# Substitutions in a nanobody against a FeoA-like protein

Target sequence: MPAARQPLSALPVGTKGTVAEIQIPPESRSRLLEMGLLVGTAVELIRFAPLGDPVEIKVRGYHLTLRKHEADLILVQPST

Starting nanobody sequence: QVQLVESGGALVQPGGSLRLSCAASGFTVSPPTMRWYRQAPGKEREWVAGITSENGYTSYEDSVKGRFTISRDDARNTVYLQMNSLKPEDTAVYYCAAEEYDKDNPTVRYNYWGQGTQVTVSS

Folding the sequences together gives this model.
């Protein structure tokens, strides 16, 4: 059974999921949209940098880094 | 040593309100993100709400949006969950959570949990 929705930053390392909602304020989303991180996008949590910021994810075959506060505001549906 | 202590859980009628508190101590640096989770009988613990430090951005699980508000008082090192329009489905033990990173390998993170506070919504 899929786990309940939760923040991307709350996932265990190595977890895959699908972006369910982006709660980042609209004025702060442009970078994510340019990188193709949208609702419905598959992501994998790769690692946290020291002290948790930034957060590295894999999306569309490439790695993307997010600030911790960005990852806190992206909700995902974990795959397993 | 890290300690999270929840309080404020009670029995309330549907439509009622409660405010939960989570007092945090023992962190070397204030946690950048604090979260509330809940666990209903026979279910897995689920995320409810989170708040980021300093910029105050908040996030909520879909079923509590518009009813619950997470807030933070850094001076008292306390996080709150204001719960309005309570429903029987909100009955659960509510847990506060915070992250800390391993001193020797700070890419490794741990979640610290409080003991929980019971919220019961019933006639």
């Amino acid at each position: 059974m899929p786990a309940a929705r939760q923040p991307l930053s709350a996932l265990p390392v190595g977890t895959k999921g699908t972006v369910a909602e982006i709660q980042i304020p609209p004025e702060s989303r442009s970078r994510l949209l340019e990188m193709g991180l949208l609702v419905g996008t598959a992501v994998e949590l790769i690692r946290f940098a020291p002290l948790g910021d930034p957060v590295e994810i894999k999306v569309r075959g490439y790695h993307l880094t997010l600030r911790k506060h960005e990852a806190d505001l992206i909700l995902v549906q974990p795959s397993t | 040593q890290v300690q999270l202590v929840e309080s404020g859980g009670a029995l309330v009628q549907p439509g009622g309100s409660l405010r939960l508190s989570c007092a945090a101590s023992g962190f070397t640096v204030s946690p950048p993100t604090m979260r509330w989770y809940r666990q209903a009988p026979g279910k897995e613990r689920e995320w409810v709400a989170g708040i980021t430090s300093e910029n105050g951005y908040t996030s909520y699980e879909d079923s509590v949006k518009g009813r619950f508000t997470i807030s933070r008082d850094d001076a008292r090192n306390t996080v709150y969950l204001q719960m309005n329009s309570l429903k029987p489905e909100d009955t659960a033990v509510y847990y506060c959570a915070a992250e800390e990173y391993d001193k020797d390998n700070p890419t490794v993170r741990y979640n610290y949990w409080g003991q929980g506070t019971q919220v019961t919504v019933s006639s």

The target is a ferrous iron transporter FeoA-like domain-containing protein from Verrucomicrobiota. Its site takes in an N-terminal stretch including P7, S9 and L11, a largely nonpolar strand and loop from F48 to G52, and a helix bearing K68, H69, D72 and L73.

All structures and binding effects here come from computation rather than measurement. Residues are numbered sequentially along each chain, without an antibody numbering scheme. Every substitution is in the nanobody, whose three binding loops are CDR1, CDR2 and CDR3. Each candidate is made from and compared with the parent sequence, meaning the best design so far.

Candidate 1. R35G, in CDR1, is predicted to bind worse than the starting sequence, which remains the parent. Glycine removes a long, positively charged side chain and loosens the backbone. Neither design can be placed reliably on the target, so no contact explains the difference.

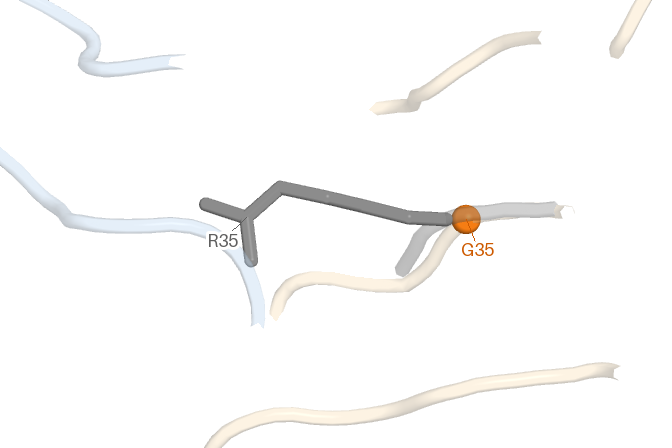
R35G, with no target residue near enough to draw; close-ups show the old side chain in gray, the new one in orange and target residues in blue. Each close-up shows one of several predicted models, with close polar atoms joined by dashes; only those that persist from model to model count as bonds in the text.

Candidate 2. Y57L in CDR2 and T107E in CDR3 are together computed to be favorable, and both carry forward. Where the parent had no reliable placement, nanobody L57 now rests against target P25 and L73, and E107 forms a salt bridge with target R47. Leucine suits nonpolar neighbors and glutamate complements arginine, so either or both could account for the gain.

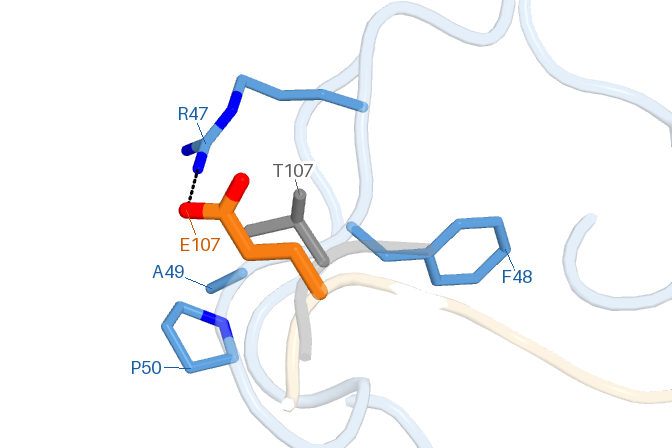
T107E beside target R47, F48, A49 and P50.

Candidate 3. With E99L and R109L, both in CDR3, the nanobody is predicted to bind far worse. In the parent, E99 only grazes target S9, F48 and K68, whereas R109 hydrogen-bonds to the backbone of target S9 and L11 and lies against F48. A leucine side chain cannot make those bonds, which may be why no dependable complex emerges. Neither substitution is kept.

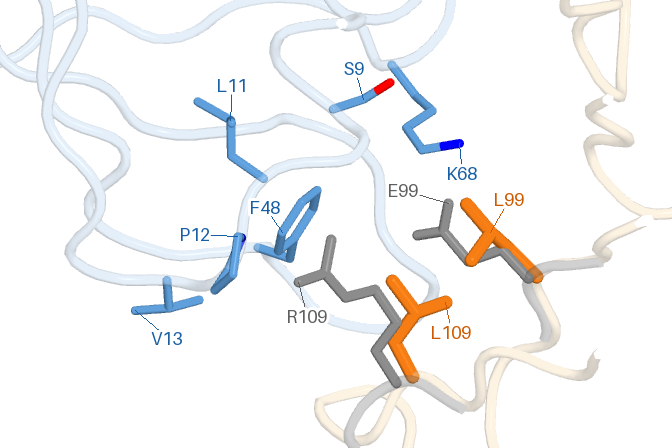
R109L and E99L with target S9, L11, F48 and K68.

Candidate 4. Pairing N55G in CDR2 with E99A is computed to be strongly unfavorable, so the parent stands. Its N55 leans on target H69, while its E99 makes only glancing contacts. Trimming both side chains removes polar groups and contact surface and leaves the placement uncertain, but their effects cannot be separated.

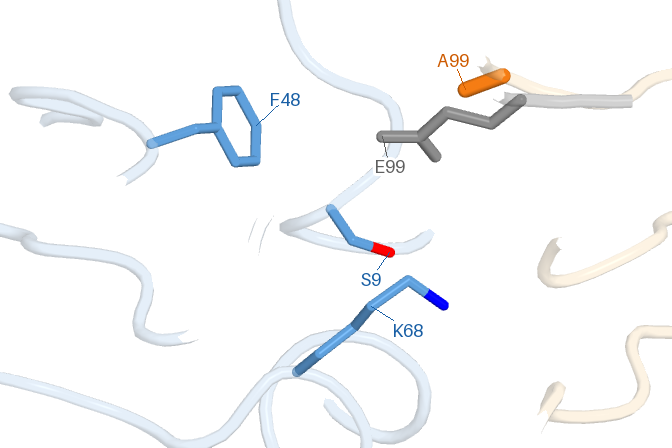
E99A near target S9, F48 and K68.

Candidate 5. E107W is predicted to bind better and becomes part of the parent sequence. The salt bridge to target R47 gives way to tryptophan packing against target P50. Aromatic rings often sit well on proline, and the result suggests that engaging this loop is worth more than the charge pair.

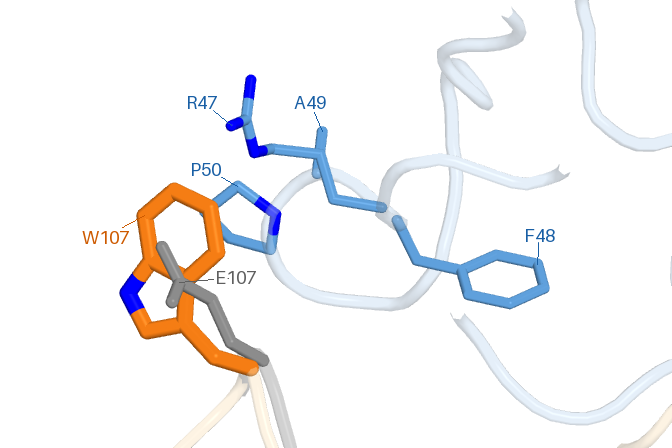
E107W alongside target R47 through P50.

Candidate 6. E99Q is computed to be unfavorable and is dropped. In the current parent, E99 forms a salt bridge with target K68; glutamine instead hydrogen-bonds to the backbone of target S9. Nanobody Y101 also loses its contact with target F48, while nanobody R35 no longer sits close to the like charge of target K68. Since glutamine nearly matches glutamate in shape, the negative charge probably matters.

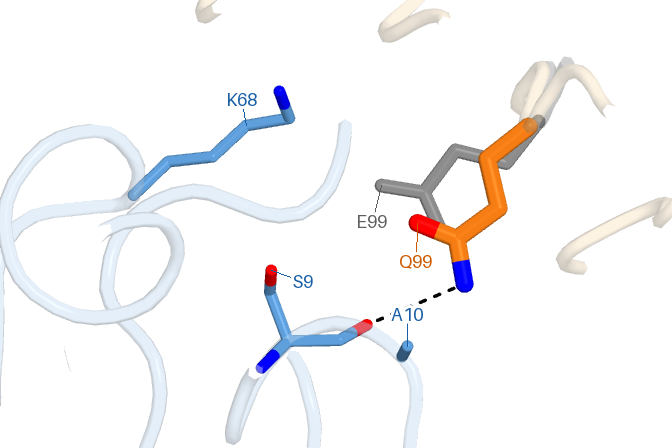
E99Q with target S9, A10 and K68.

Candidate 7. T33W in CDR1 with P106M in CDR3 is predicted to bind much worse, and the parent is retained. There, T33 hydrogen-bonds to target K68, while P106 fits against target P50 and L51 and shares a backbone hydrogen bond with L51. The variant has no well-defined placement. Tryptophan may crowd the target helix, or losing proline may relax a useful CDR3 shape.

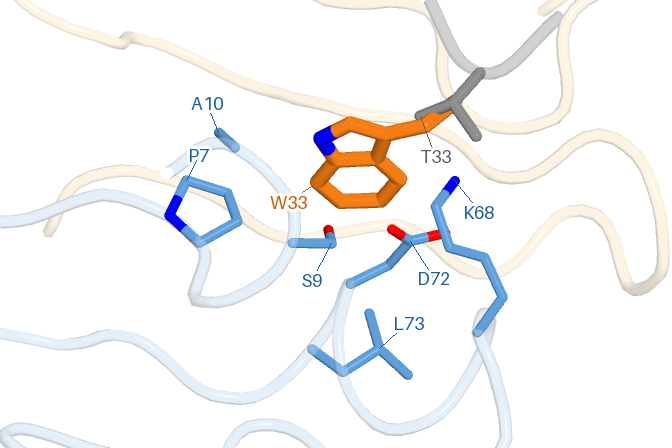
T33W among target P7, S9, K68, D72 and L73.

Candidate 8. The combination of L57V and the CDR3 substitution Y101D is computed to be highly unfavorable and is set aside. The parent's L57 contacts target L73, and its Y101 covers target F48, L51 and G52. Valine has less reach, and aspartate offers a charge to a largely nonpolar patch. Either could explain why the variant cannot be positioned with confidence.

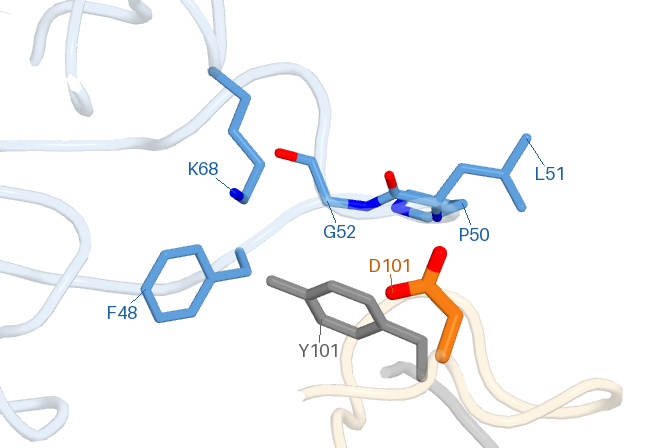
Y101D with target F48, L51, G52 and K68.

Candidate 9. Making W107M and R109M together gives a design predicted to bind far worse, so neither persists. In the parent, W107 meets target P50 and R109 engages target S9, L11 and F48; the variant lacks a reliable orientation. Methionine is long and flexible, but supplies neither an aromatic face nor arginine's hydrogen-bond donors.

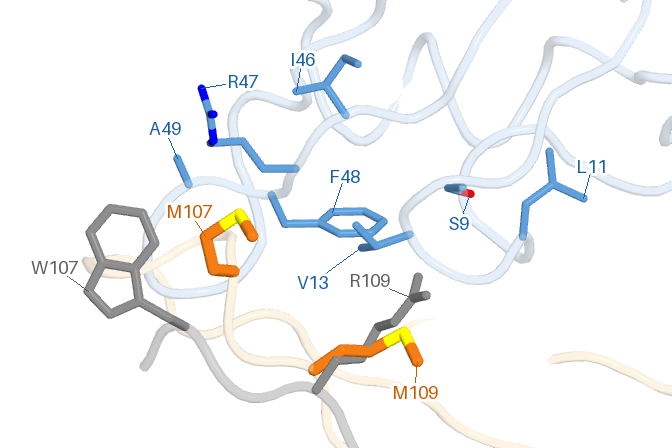
R109M and W107M near target S9, L11, R47 and F48.

Candidate 10. E99Y alone is computed to be strongly unfavorable, leaving the parent unchanged. It removes the acid that pairs with target K68, and no trustworthy complex results. Tyrosine is neutral like glutamine but much bulkier, so a poor fit may add to the cost of the missing charge.

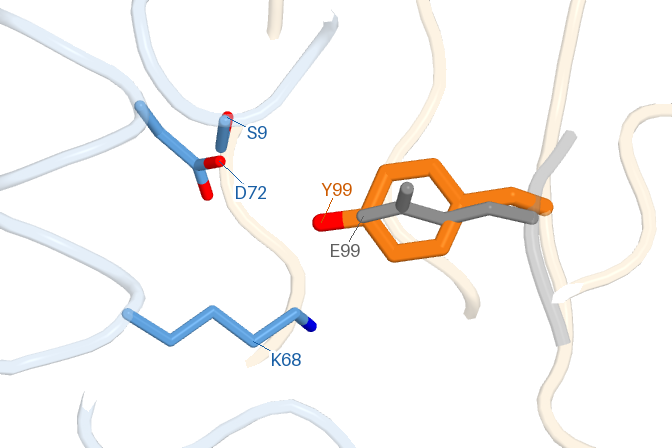
E99Y beside target S9, K68 and D72.

Candidate 11. T52A in CDR2 plus P106A is predicted to bind much worse and goes no further. The parent's T52 nestles among target H69, D72 and L73, while its P106 engages target P50 and L51. Alanine offers less surface at both places, with neither threonine's hydroxyl nor proline's rigidity. The placement becomes uncertain, and either change could be responsible.

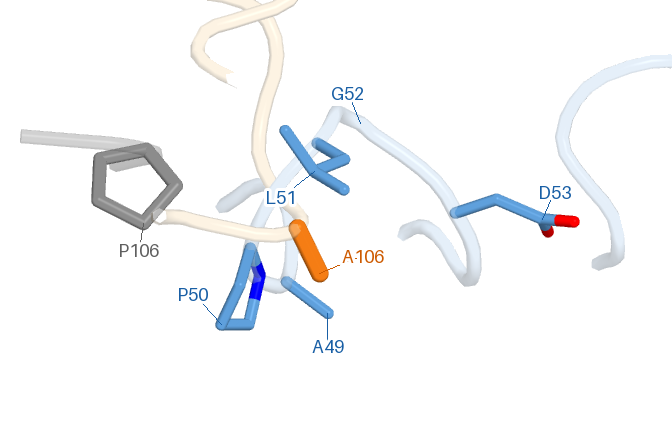
P106A at the target loop from A49 to D53.

Candidate 12. T58I in CDR2 and E99D are jointly computed to be very unfavorable, and both are discarded. In the parent, T58 only brushes target Q23 and L73, while E99 pairs with target K68. Aspartate keeps the charge but is one carbon shorter, so reach may matter. However, the variant has no dependable placement, and the larger, nonpolar isoleucine could also contribute.

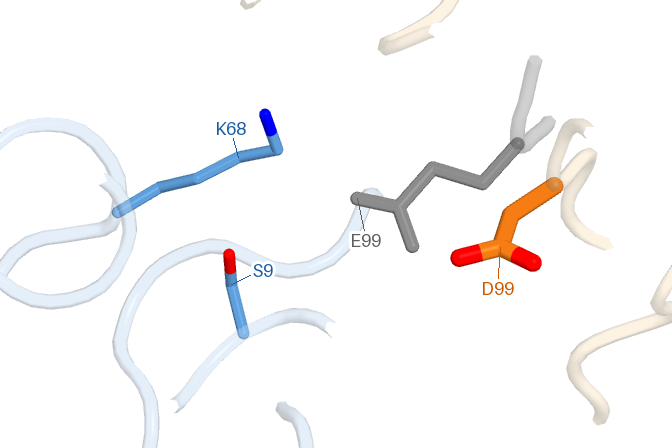
E99D with target S9 and K68.

Candidate 13. With N55E, the design is predicted to bind better and becomes the parent sequence. N55 had no consistent target contact in the outgoing parent, whereas E55 lies against target H69. The longer side chain plausibly reaches the histidine more easily. The modelled contact is packing, so a salt bridge should not be assumed.

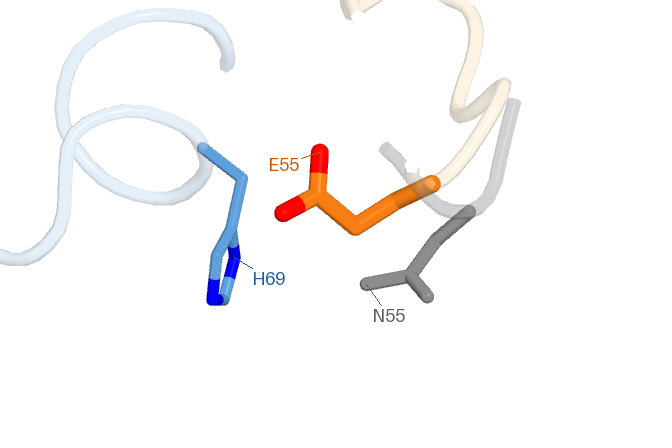
N55E next to target H69.

Candidate 14. R109T is computed to be strongly unfavorable and is not adopted. Threonine still touches target F48, but the hydrogen bonds to the backbone of target S9 and L11 disappear. Elsewhere, nanobody W107 gains contact with target R47, and nanobody P106 loses its packing against target L51. This single substitution suggests that arginine's long reach to backbone carbonyls is important and that touching F48 is not enough.

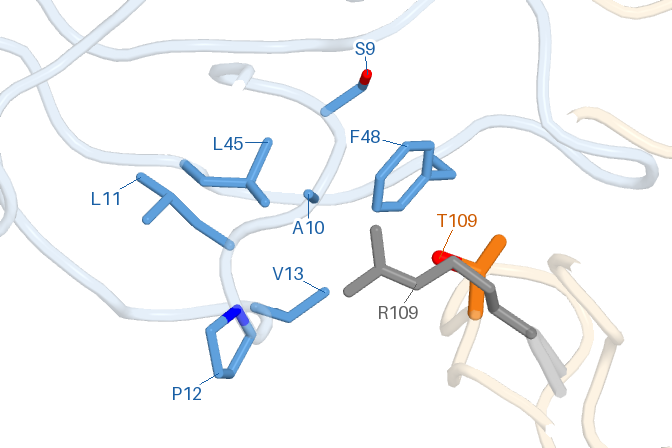
R109T among target S9, L11, L45 and F48.

Candidate 15. D102S and W107G, both in CDR3, yield a design predicted to bind better, and both enter the parent sequence. Position 102 stays peripheral, skimming target L51 before and P50 and L51 afterward. At 107, tryptophan packing is exchanged for a backbone-to-backbone hydrogen bond with target P50. Nanobody R35 and Y101 gain contacts with target P7 and K68 respectively, while nanobody P106 gives up its packing and hydrogen bond with target L51. Glycine's flexibility may let the loop settle differently, though neither substitution can take sole credit.

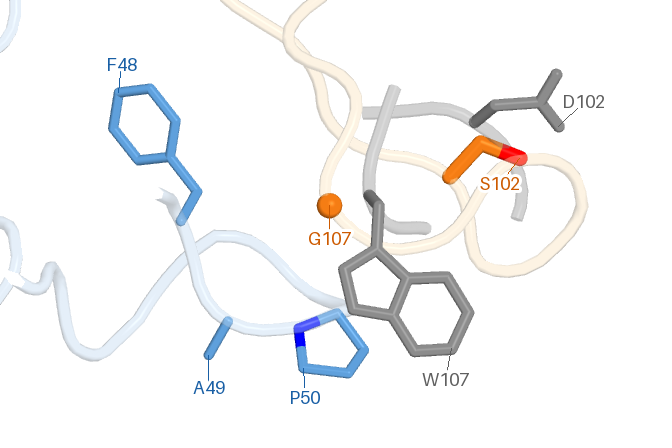
W107G and D102S with target F48, A49 and P50.

Candidate 16. R109T, applied to this new parent, is again predicted to bind far worse and is left out. The nanobody now sits differently: arginine's contacts with target S9, L11 and F48 are gone, and threonine merely grazes target R29. A large loss in two backgrounds supports reading R109 as an anchor.

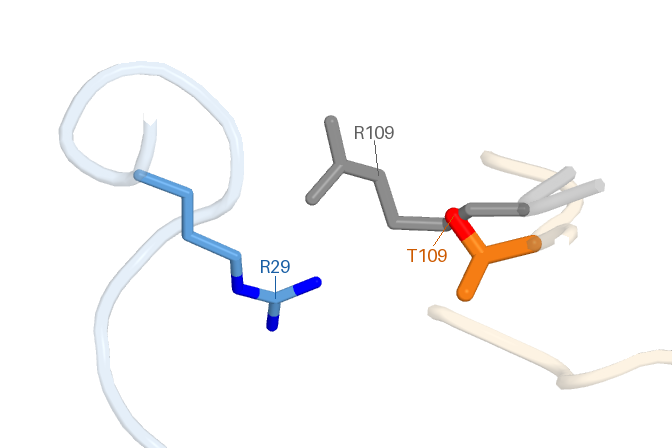
R109T near target R29.

Candidate 17. R35N with the reversion S102D is computed to be highly unfavorable, so the parent holds. Its R35 lies along target P7 and A10, hydrogen-bonds to S9 and forms a salt bridge with D72, despite the nearby positive charge of K68. The variant adopts another orientation, with N35 scarcely reaching target A49 and P54. Position 102 goes from brushing target P50 and L51 to no stable contact. Short, neutral asparagine probably cannot fill arginine's several roles, although the restored aspartate may also cost something.

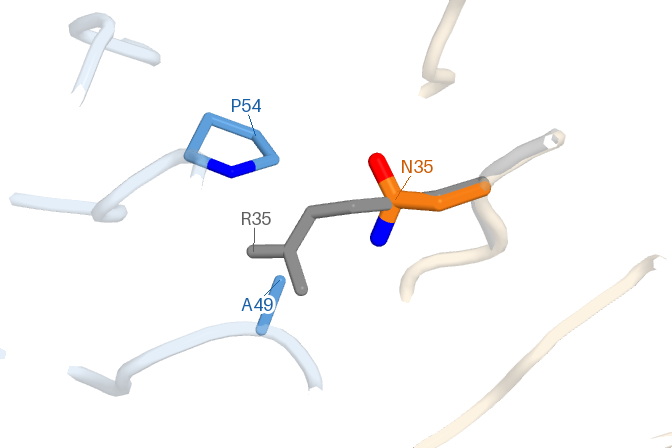
R35N with target A49 and P54.

Candidate 18. A design carrying E99A and Y101L is predicted to bind much worse and does not replace the parent. There, E99 pairs with target K68 while lying near the like-charged D72, and Y101 spans target F48, L51, G52 and K68. The variant cannot be placed reliably. Any relief of repulsion seems insufficient to offset losing the salt bridge and the broad aromatic ring together.

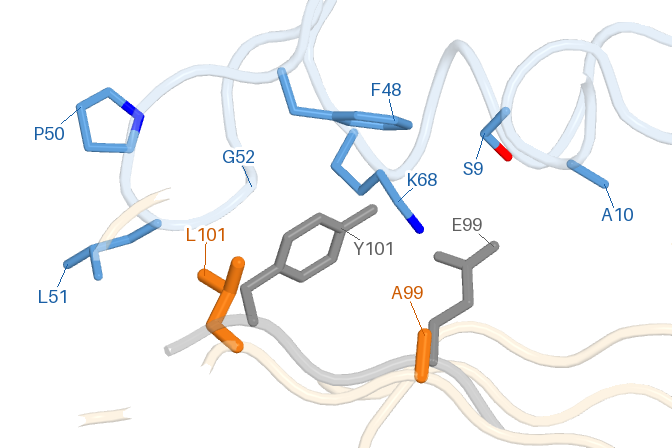
Y101L and E99A among target F48, L51, G52 and K68.

Candidate 19. T52K is computed to be strongly unfavorable, and threonine stays. The parent's compact T52 fits against target H69, D72 and L73, whereas the lysine variant has no clear placement. Although target D72 offers an opposite charge, lysine is probably too long for this close-fitting spot.

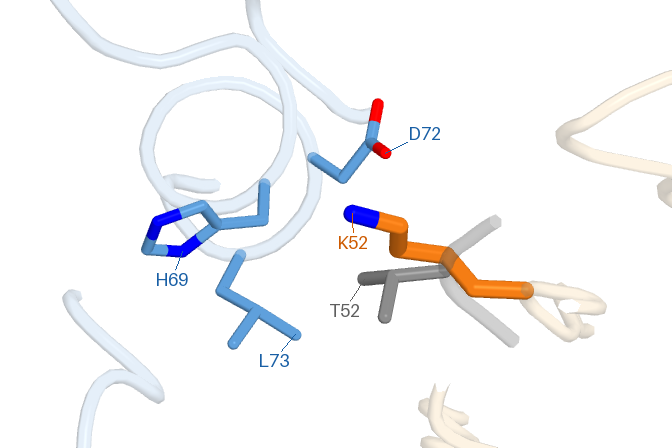
T52K beside target H69, D72 and L73.

The best design overall is candidate 15: QVQLVESGGALVQPGGSLRLSCAASGFTVSPPTMRWYRQAPGKEREWVAGITSEEGLTSYEDSVKGRFTISRDDARNTVYLQMNSLKPEDTAVYYCAAEEYSKDNPGVRYNYWGQGTQVTVSS

It differs from the start by N55E, Y57L, D102S and T107G, and is predicted to bind far better, with a confidently modelled interface.

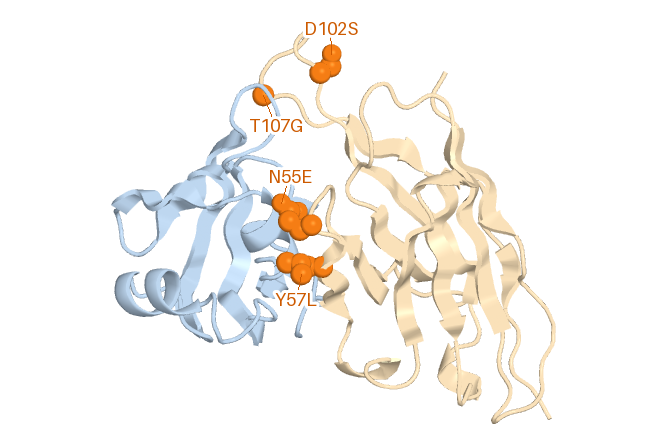
The whole final complex, with the target in pale blue, the nanobody in pale orange and the side chains that differ from the start as orange spheres.

Against this target, the predictions favor a polar core of side chains with suitable charge and reach. Nanobody R109 bonds to the backbone of target S9 and L11, E99 pairs with target K68, and R35 links target S9 and D72. Single substitutions support all three, most clearly R109 and E99. The small hydroxyl side chain of nanobody T33 also bonds to target K68 and D72, though it is never varied alone.

Around that core, the predictions favor compact T52, long E55 and nonpolar L57 facing the target helix. Along target F48 to G52, they favor the nanobody's aromatic Y101, P106 and a G107 whose backbone meets target P50. The evidence for L57, Y101, P106 and G107 comes from paired substitutions and is less certain. The framework contributes modelled contacts that no candidate tests, including W47 against target Q6, P7 and L75, and salt bridges from D62 to target R5 and from K65 to target E21.

The changes to avoid in the nanobody, on these predictions, are replacing either core arginine with a shorter neutral residue, neutralizing E99 and putting a long, charged side chain at 52. More tentatively, the same goes for shortening E99, adding bulk at 33, and giving up the ring at 101 or the proline at 106.